# A minibinder for a YlbF family regulator, one substitution at a time

The target is a YlbF family regulator, and the sequence used here may be one domain of it: MTFDEAIQQHKDNLTKNLSEFGEGHRLNRLHKEIDSNAADYEYYFNAGQQAQQAKVEELQTLYTQQGINMLKMQKRVDAVIIEIENMYLSGAIGFDTVKKLEQALKGE

The binder is a 79-residue minibinder, and its starting sequence is: SEEELIQQLNQQLEQQLEQLMQLIIEFLMFIRKKGKGKKGKKKKKKGEKEEEAKEMLELIKEAIAQFNEQFQQMREQLQ

Here is the predicted structure of the unmutated complex.
């Protein structure tokens, strides 16, 4: 939504709400007041839009970092699975134990 | 806030992963020592060593289940 669209929507709402009471002078005064303050309104509207965009970008960065952290954790789990398999091959633990640990680490 | 929730979930997942790794390492070290015997120490009875291994496996299974649950929750947050 652009600033001009937001201002026009507000003016349209005022027209809808006030024209049914026959108060054309009041409606005109309100529209003039909106127009005379429009530069200040636009400043705050743009500042709010910029703050919202900055928050979106911050959240996107957090999600990317979370994905990287999860990949690092998965690599650690994979390394433990490899160590368990090596112990099975050496005869240190039995096949059933290795299979159960591997299935649980993979979420199967 | 959403940022705080994500950070809390990440910290919980890291803690559960460390607990899981610690339990698995301790179990593997326990199994490796079973085959070598210790210098100057009495061997535990066969039933006591087998029961201790079963208890360690149950703790590992619980930790794996908790880790997988938290991992799935975090994966859903990234979508």
């Amino acid at each position: 939504m652009t600033f001009d669209e937001a201002i026009q929507q507000h003016k349209d709402n005022l027209t809808k709400n006030l024209s049914e009471f026959g108060e054309g002078h009041r409606l005109n005064r309100l529209h003039k007041e909106i127009d005379s303050n429009a530069a200040d309104y636009e400043y705050y509207f743009n500042a709010g839009q910029q703050a919202q965009q900055a928050k979106v970008e911050e959240l996107q960065t957090l999600y990317t970092q979370q994905g990287i952290n999860m990949l690092k954790m998965q690599k650690r789990v994979d390394a433990v699975i490899i160590e368990i398999e090596n112990m099975y091959l050496s005869g240190a633990i039995g096949f059933d134990t290795v299979k159960k640990l591997e299935q649980a680490l993979k979420g199967e | 806030s959403e940022e705080e929730l994500i950070q809390q979930l990440n910290q919980q997942l890291e803690q559960q992963l460390e607990q899981l790794m610690q339990l698995i390492i301790e179990f593997l070290m326990f199994i490796r020592k079973k085959g070598k015997g210790k210098k100057g120490k009495k061997k535990k009875k066969k039933g006591e060593k087998e029961e201790e291994a079963k208890e360690m496996l149950e703790l590992i299974k619980e930790a794996i289940a908790q880790f997988n649950e938290q991992f799935q929750q975090m994966r859903e947050q990234l979508q």

The structures described below, and the verdicts on binding drawn from them, are all computed; none of it has been measured.

**Round 1.** The substitutions are R32K on the binder's first helix and L78F near the end of its second, and predicted affinity stays about where it was. The starting design has no pose on the target that can be trusted, and the double mutant has none either. R32K keeps a positive charge and L78F trades one greasy side chain for a larger aromatic one, but without a reliable interface the contacts cannot say what either does. The starting design is kept.

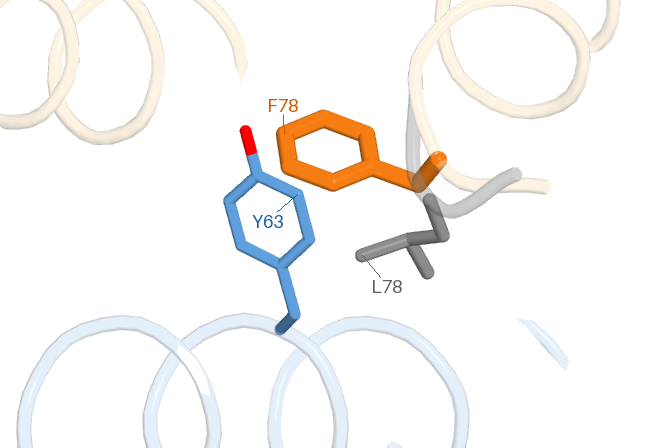
Close-up of L78F with target residue Y63, the old binder laid onto the new pose; the old side chain is gray, the new one orange and the target blue. The close-ups each come from a single predicted structure, whose polar contacts are dashed; the text goes by what most predictions agree on, which may be fewer bonds.

**Round 2.** N10G, in the first helix, is computed to be strongly favorable, a large step up from the start. The model now offers a pose in which contacts can be read, yet G10 itself only grazes the target's Q66. Glycine has no side chain to grip with and usually loosens a helix, so the contacts do not explain the size of this gain. N10G is carried forward as the best design so far.

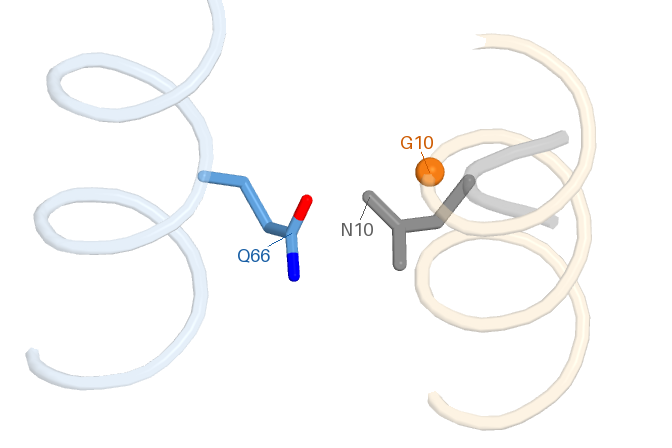
Close-up of N10G with target residue Q66, the old binder laid onto the new pose.

**Round 3.** M21E on the first helix and F67V on the second are made together, and predicted affinity falls sharply. Before the change, the binder's M21 rests against R76 and L105 of the target, while F67 covers M73 and V77. Afterward there is no trustworthy pose, so neither new side chain has a contact to read. Valine is much smaller than phenylalanine and may leave M73 and V77 poorly covered, but the pair was tested only as a pair, and the blame cannot be divided. The N10G design stays.

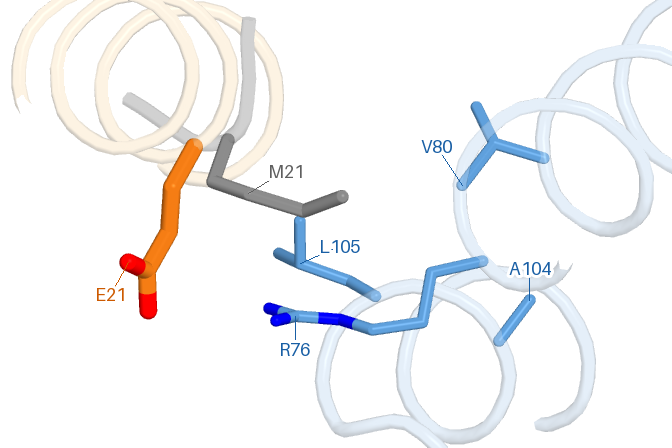
Close-up of M21E with target residues R76, V80, A104 and L105.

**Round 4.** L28Y, in the first helix, comes out behind in the prediction. L28 sits against the target's V98 and L101; Y28 leaves both and touches M87 instead. Other first-helix contacts go too: L20 with V77, M21 with R76, and I24 with L105. A likely reason is that tyrosine's bulky, partly polar ring does not fit where leucine did. The N10G design remains the best so far.

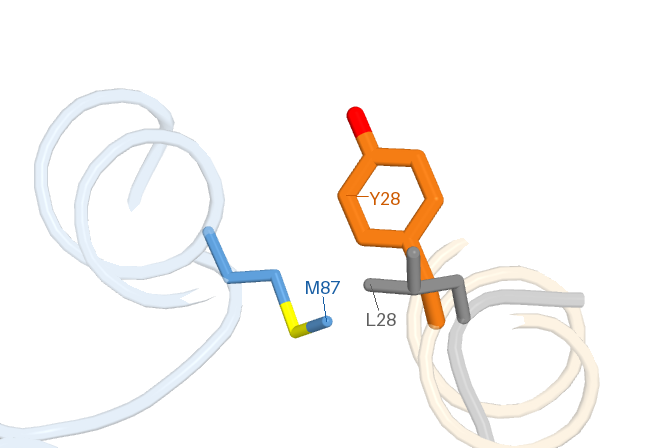
Close-up of L28Y with target residue M87, the old binder laid onto the new pose.

**Round 5.** M21W and I25V, one helical turn apart on the first helix, are expected to reduce affinity severely. In the best design so far, M21 meets R76 and L105 of the target, and I25 also meets L105. With both replaced, the reliable pose is gone. Tryptophan is far bulkier than methionine and may not fit beside L105, whereas I25V is a mild trim; still, the two were not tested apart. Neither is kept.

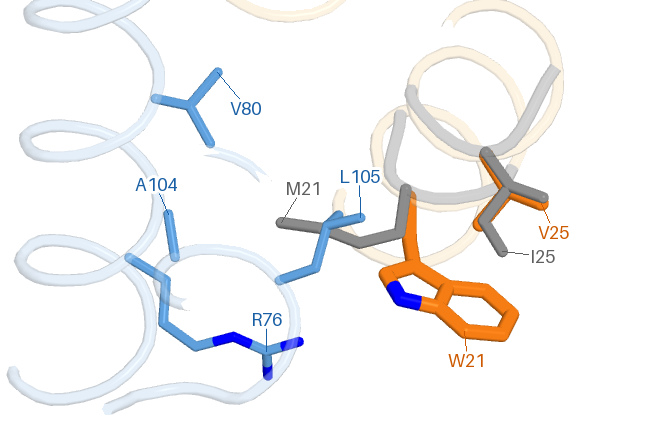
Close-up of M21W and I25V with target residues R76, V80, A104 and L105.

**Round 6.** L28I returns to position 28 of the first helix, and predicted affinity rises. I28 keeps its contact with the target's L101 and trades V98 for E102. Nearby, I31 gains G94 and V98, and R32 gains F95, while L20 loses V77 and L57 on the second helix loses M87. Isoleucine is as greasy as leucine and about the same size, differing only in shape, which probably lets it stay in this patch where tyrosine could not. L28I joins N10G in the best design so far.

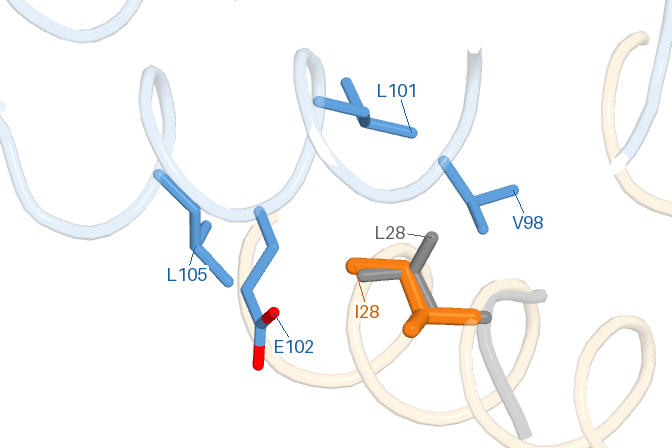
Close-up of L28I with target residues V98, L101, E102 and L105.

**Round 7.** I25P, in the middle of the first helix, is computed to be highly unfavorable. The residue still reaches the target's L105, just as I25 did, so the damage shows elsewhere: I28 loses L101, R32 loses F95, and L57 on the second helix loses I93. Proline tends to break or kink helices, and a disturbed first helix would fit losses away from the substituted position. The substitution is dropped.

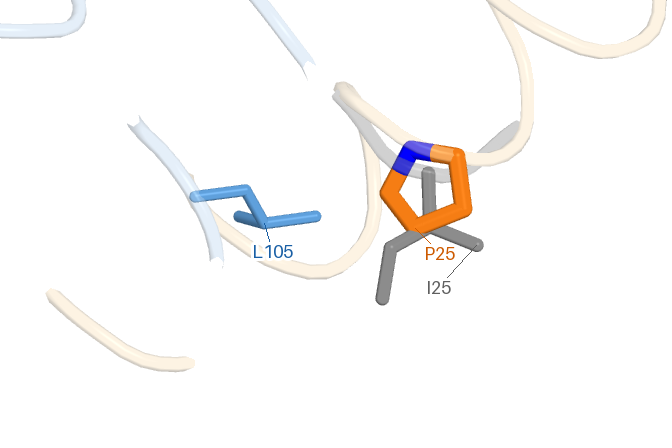
Close-up of I25P with target residue L105.

**Round 8.** L17F and M21E, one turn apart on the first helix, come out ahead in the prediction. L17 touches only M73 of the target, whereas F17 spreads over M73, R76 and V77. E21 keeps the contact with L105 that M21 had and adds a salt bridge to R76. Some contacts are lost: L13 with M70, I25 with L105, and I28 with L101. A broad aromatic ring on a greasy patch and a negative charge beside a positive one both make chemical sense, but the gain belongs to the pair. Both substitutions join the best design so far.

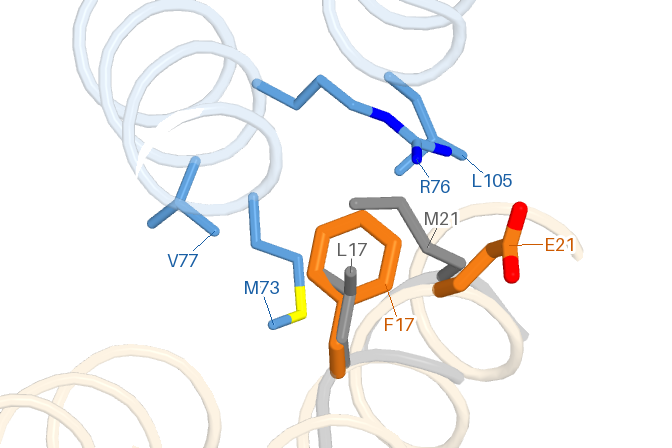
Close-up of L17F and M21E with target residues M73, R76, V77 and L105.

**Round 9.** R32L on the first helix and F71M on the second leave predicted affinity roughly level. R32 lies against the target's F95 and forms a salt bridge with E102; L32 gives up that charge pairing but keeps F95 and adds V98. M71 holds the same neighbors as F71, the target's M70 and Q74. Elsewhere, the binder's R75 gains a hydrogen bond to Q74, and I28 loses V98. Greasy contact may be making up for the lost salt bridge. The best design so far is unchanged.

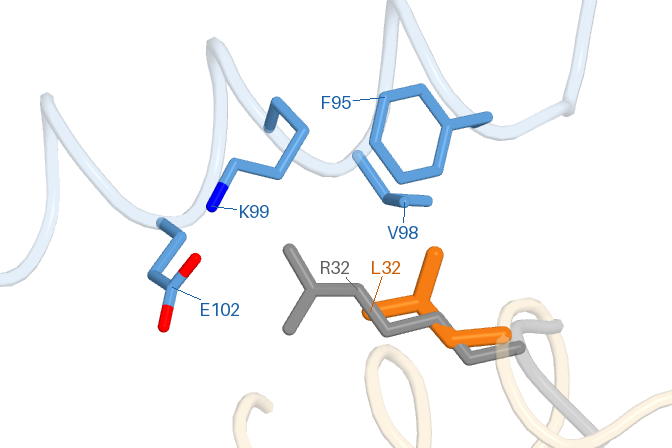
Close-up of R32L with target residues F95, V98, K99 and E102.

**Round 10.** G35E, in the loop between the binder's helices, is predicted to make almost no difference to affinity. G35 has no lasting contact with the target, while E35 reaches G94 and F95, and I28 picks up L101. Extra contact brings no predicted benefit here, perhaps because a charged side chain gains little from a glycine and a greasy ring. G35 is kept.

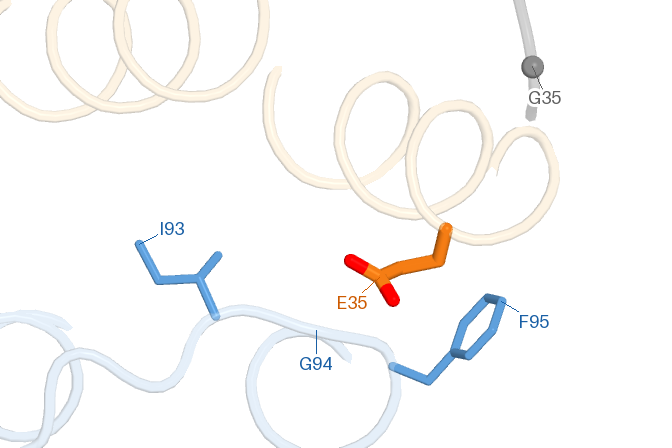
Close-up of G35E with target residues I93, G94 and F95, the old binder laid onto the new pose.

**Round 11.** I25N, on the first helix, is computed to be neutral. In the best design so far, I25 has only a glancing contact with the target's L105, and N25 has the same. With so little greasy contact at stake, a polar side chain probably costs little. I25 stays.

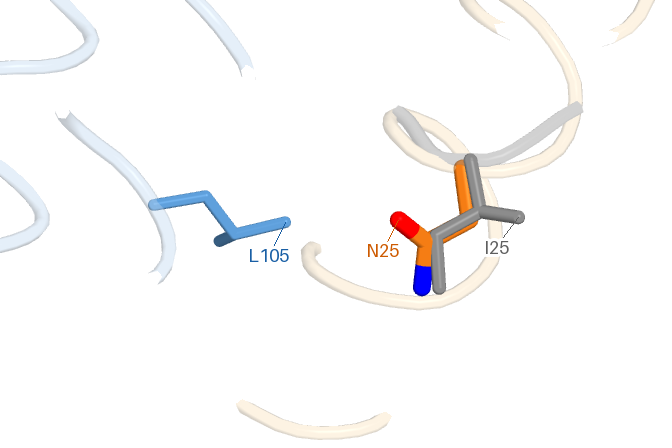
Close-up of I25N with target residue L105.

**Round 12.** E3A and E14Q, both on the first helix, hardly move predicted affinity. E3 touches the target's L59 and L62 but sits close to E58, which carries the same negative charge; A3 only brushes the two leucines. E14 rests on M73, and Q14 holds it more loosely. L13 gains M70 while L78 loses it. Relief from the repulsion at E58 may offset the weaker contacts. Neither substitution is adopted.

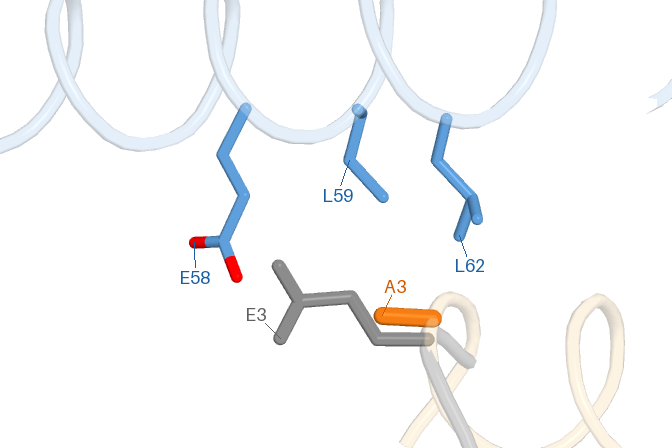
Close-up of E3A with target residues E58, L59 and L62.

**Round 13.** Q7V, on the first helix, gives a predicted affinity close to that of its parent. Q7 lies against the target's L62, while V7 makes only light contact with L62 and Q66. Valine is greasier but shorter, and those two effects may cancel. Q7 is retained.

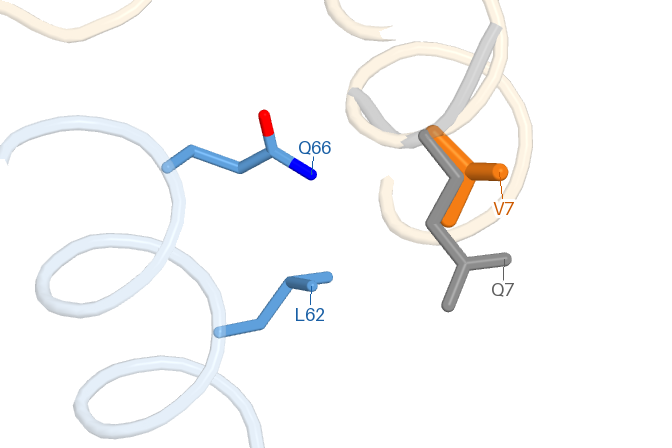
Close-up of Q7V with target residues L62 and Q66.

**Round 14.** I31V on the first helix and K61Q on the second are expected neither to enhance nor to reduce affinity noticeably. V31 keeps all three of I31's neighbors on the target, I93, G94 and V98. Q61 stays against Y88, as K61 did, and adds a hydrogen bond to it, but E58 of the binder loses its own hydrogen bond to that tyrosine. One bond appears to stand in for the other. The best design so far holds.

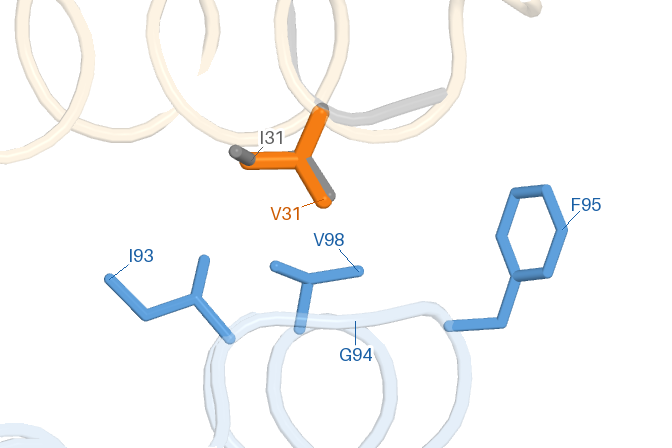
Close-up of I31V with target residues I93, G94, F95 and V98.

**Round 15.** L13I, on the first helix, comes out even in the prediction. Both side chains sit on the target's M73, as might be expected of two greasy residues of equal size. Around them contacts reshuffle: E2 gains L59, I28 gains L101 and L57 gains M87, while Q7 loses L62, F67 loses M73 and the binder's M74 loses Q66. L13 is kept.

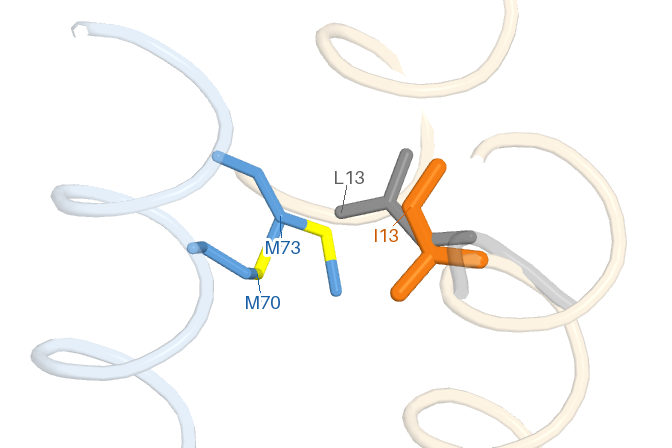
Close-up of L13I with target residues M70 and M73.

**Round 16.** E2M, at the start of the first helix, makes no clear difference to predicted affinity. E2 has a hydrogen bond to the target's Y63, and M2 has no lasting contact at all. That bond therefore seems to add little in the prediction. E2 remains.

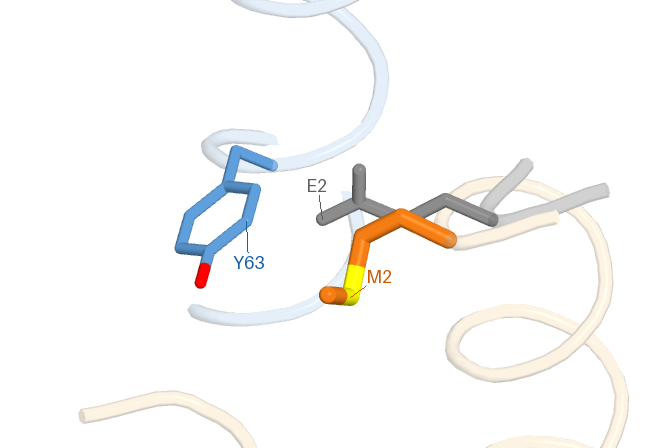
Close-up of E2M with target residue Y63.

**Round 17.** L20Y on the first helix and K61W on the second are together computed to be unfavorable. L20 only skims the target's V77, and Y20 loses even that. W61 extends K61's contact with Y88 to I84 and E85, and I28, L57 and E58 gain L101, M87 and Y88 in turn. Against this, Q7 loses L62, L13 loses M73 and I24 loses V80. The wider reach of tryptophan may come at the expense of the first helix, though the pair cannot be separated. Neither is carried forward.

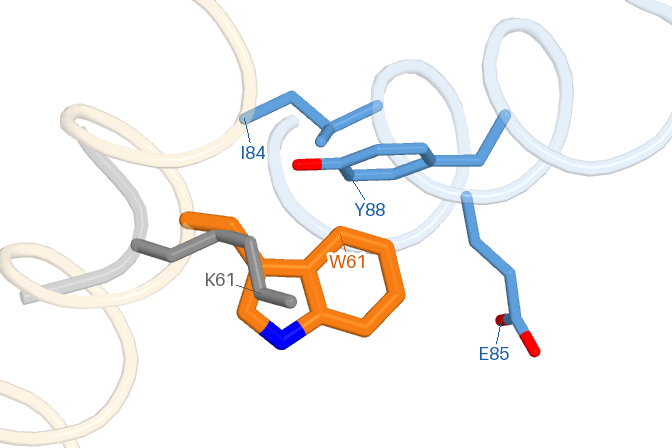
Close-up of K61W with target residues I84, E85 and Y88.

The overall best is the design from round 8, which carries N10G, L17F, M21E and L28I. It is predicted to bind far better than the start, through a confidently modelled interface. Its sequence is: SEEELIQQLGQQLEQQFEQLEQLIIEFIMFIRKKGKGKKGKKKKKKGEKEEEAKEMLELIKEAIAQFNEQFQQMREQLQ

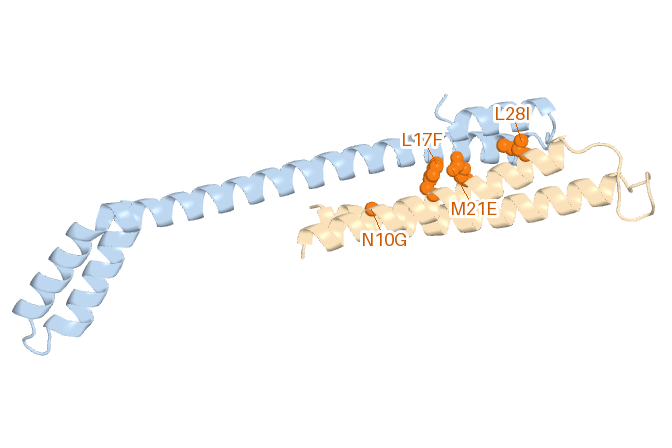
The whole final complex, with the target in pale blue, the binder in pale orange and the side chains that differ from the start as orange spheres.

## What this target wants from a binder

The predictions favor two helices that lay greasy side chains along the target's mostly helical, greasy surface. On the first helix, I24, F27, I28 and I31 cover a stretch that includes V80, M87, I93, V98, L101 and L105. F17 covers M73 and V77, joined there by F67 from the second helix, where I60, I64, F71, M74 and L78 extend the contact along I84, I81 and M70.

Position 28 gives the clearest lesson: it wants a compact greasy residue, with isoleucine ahead of leucine and tyrosine behind both. Position 25 accepts asparagine but not proline, so an intact helix seems to matter more there than greasiness. Glycine at position 10 brought the largest predicted gain, for reasons the contacts do not show.

Charge is best matched to the target: E21 faces R76, and R32 faces E102. Both lessons carry doubt. M21E succeeded alongside L17F but failed alongside F67V, and R32 could be exchanged for leucine, together with F71M, at no clear cost. Positions 2, 7, 13 and 35 tolerated the single changes tried.

What the predictions advise against is a proline within the first helix and a bulky ring at position 28. Large aromatics at 20, 21 and 61, and a trimmed side chain at 67, are also suspect, though each was tested only with a partner. Nor is added contact a goal in itself, since G35E gained neighbors without any predicted benefit.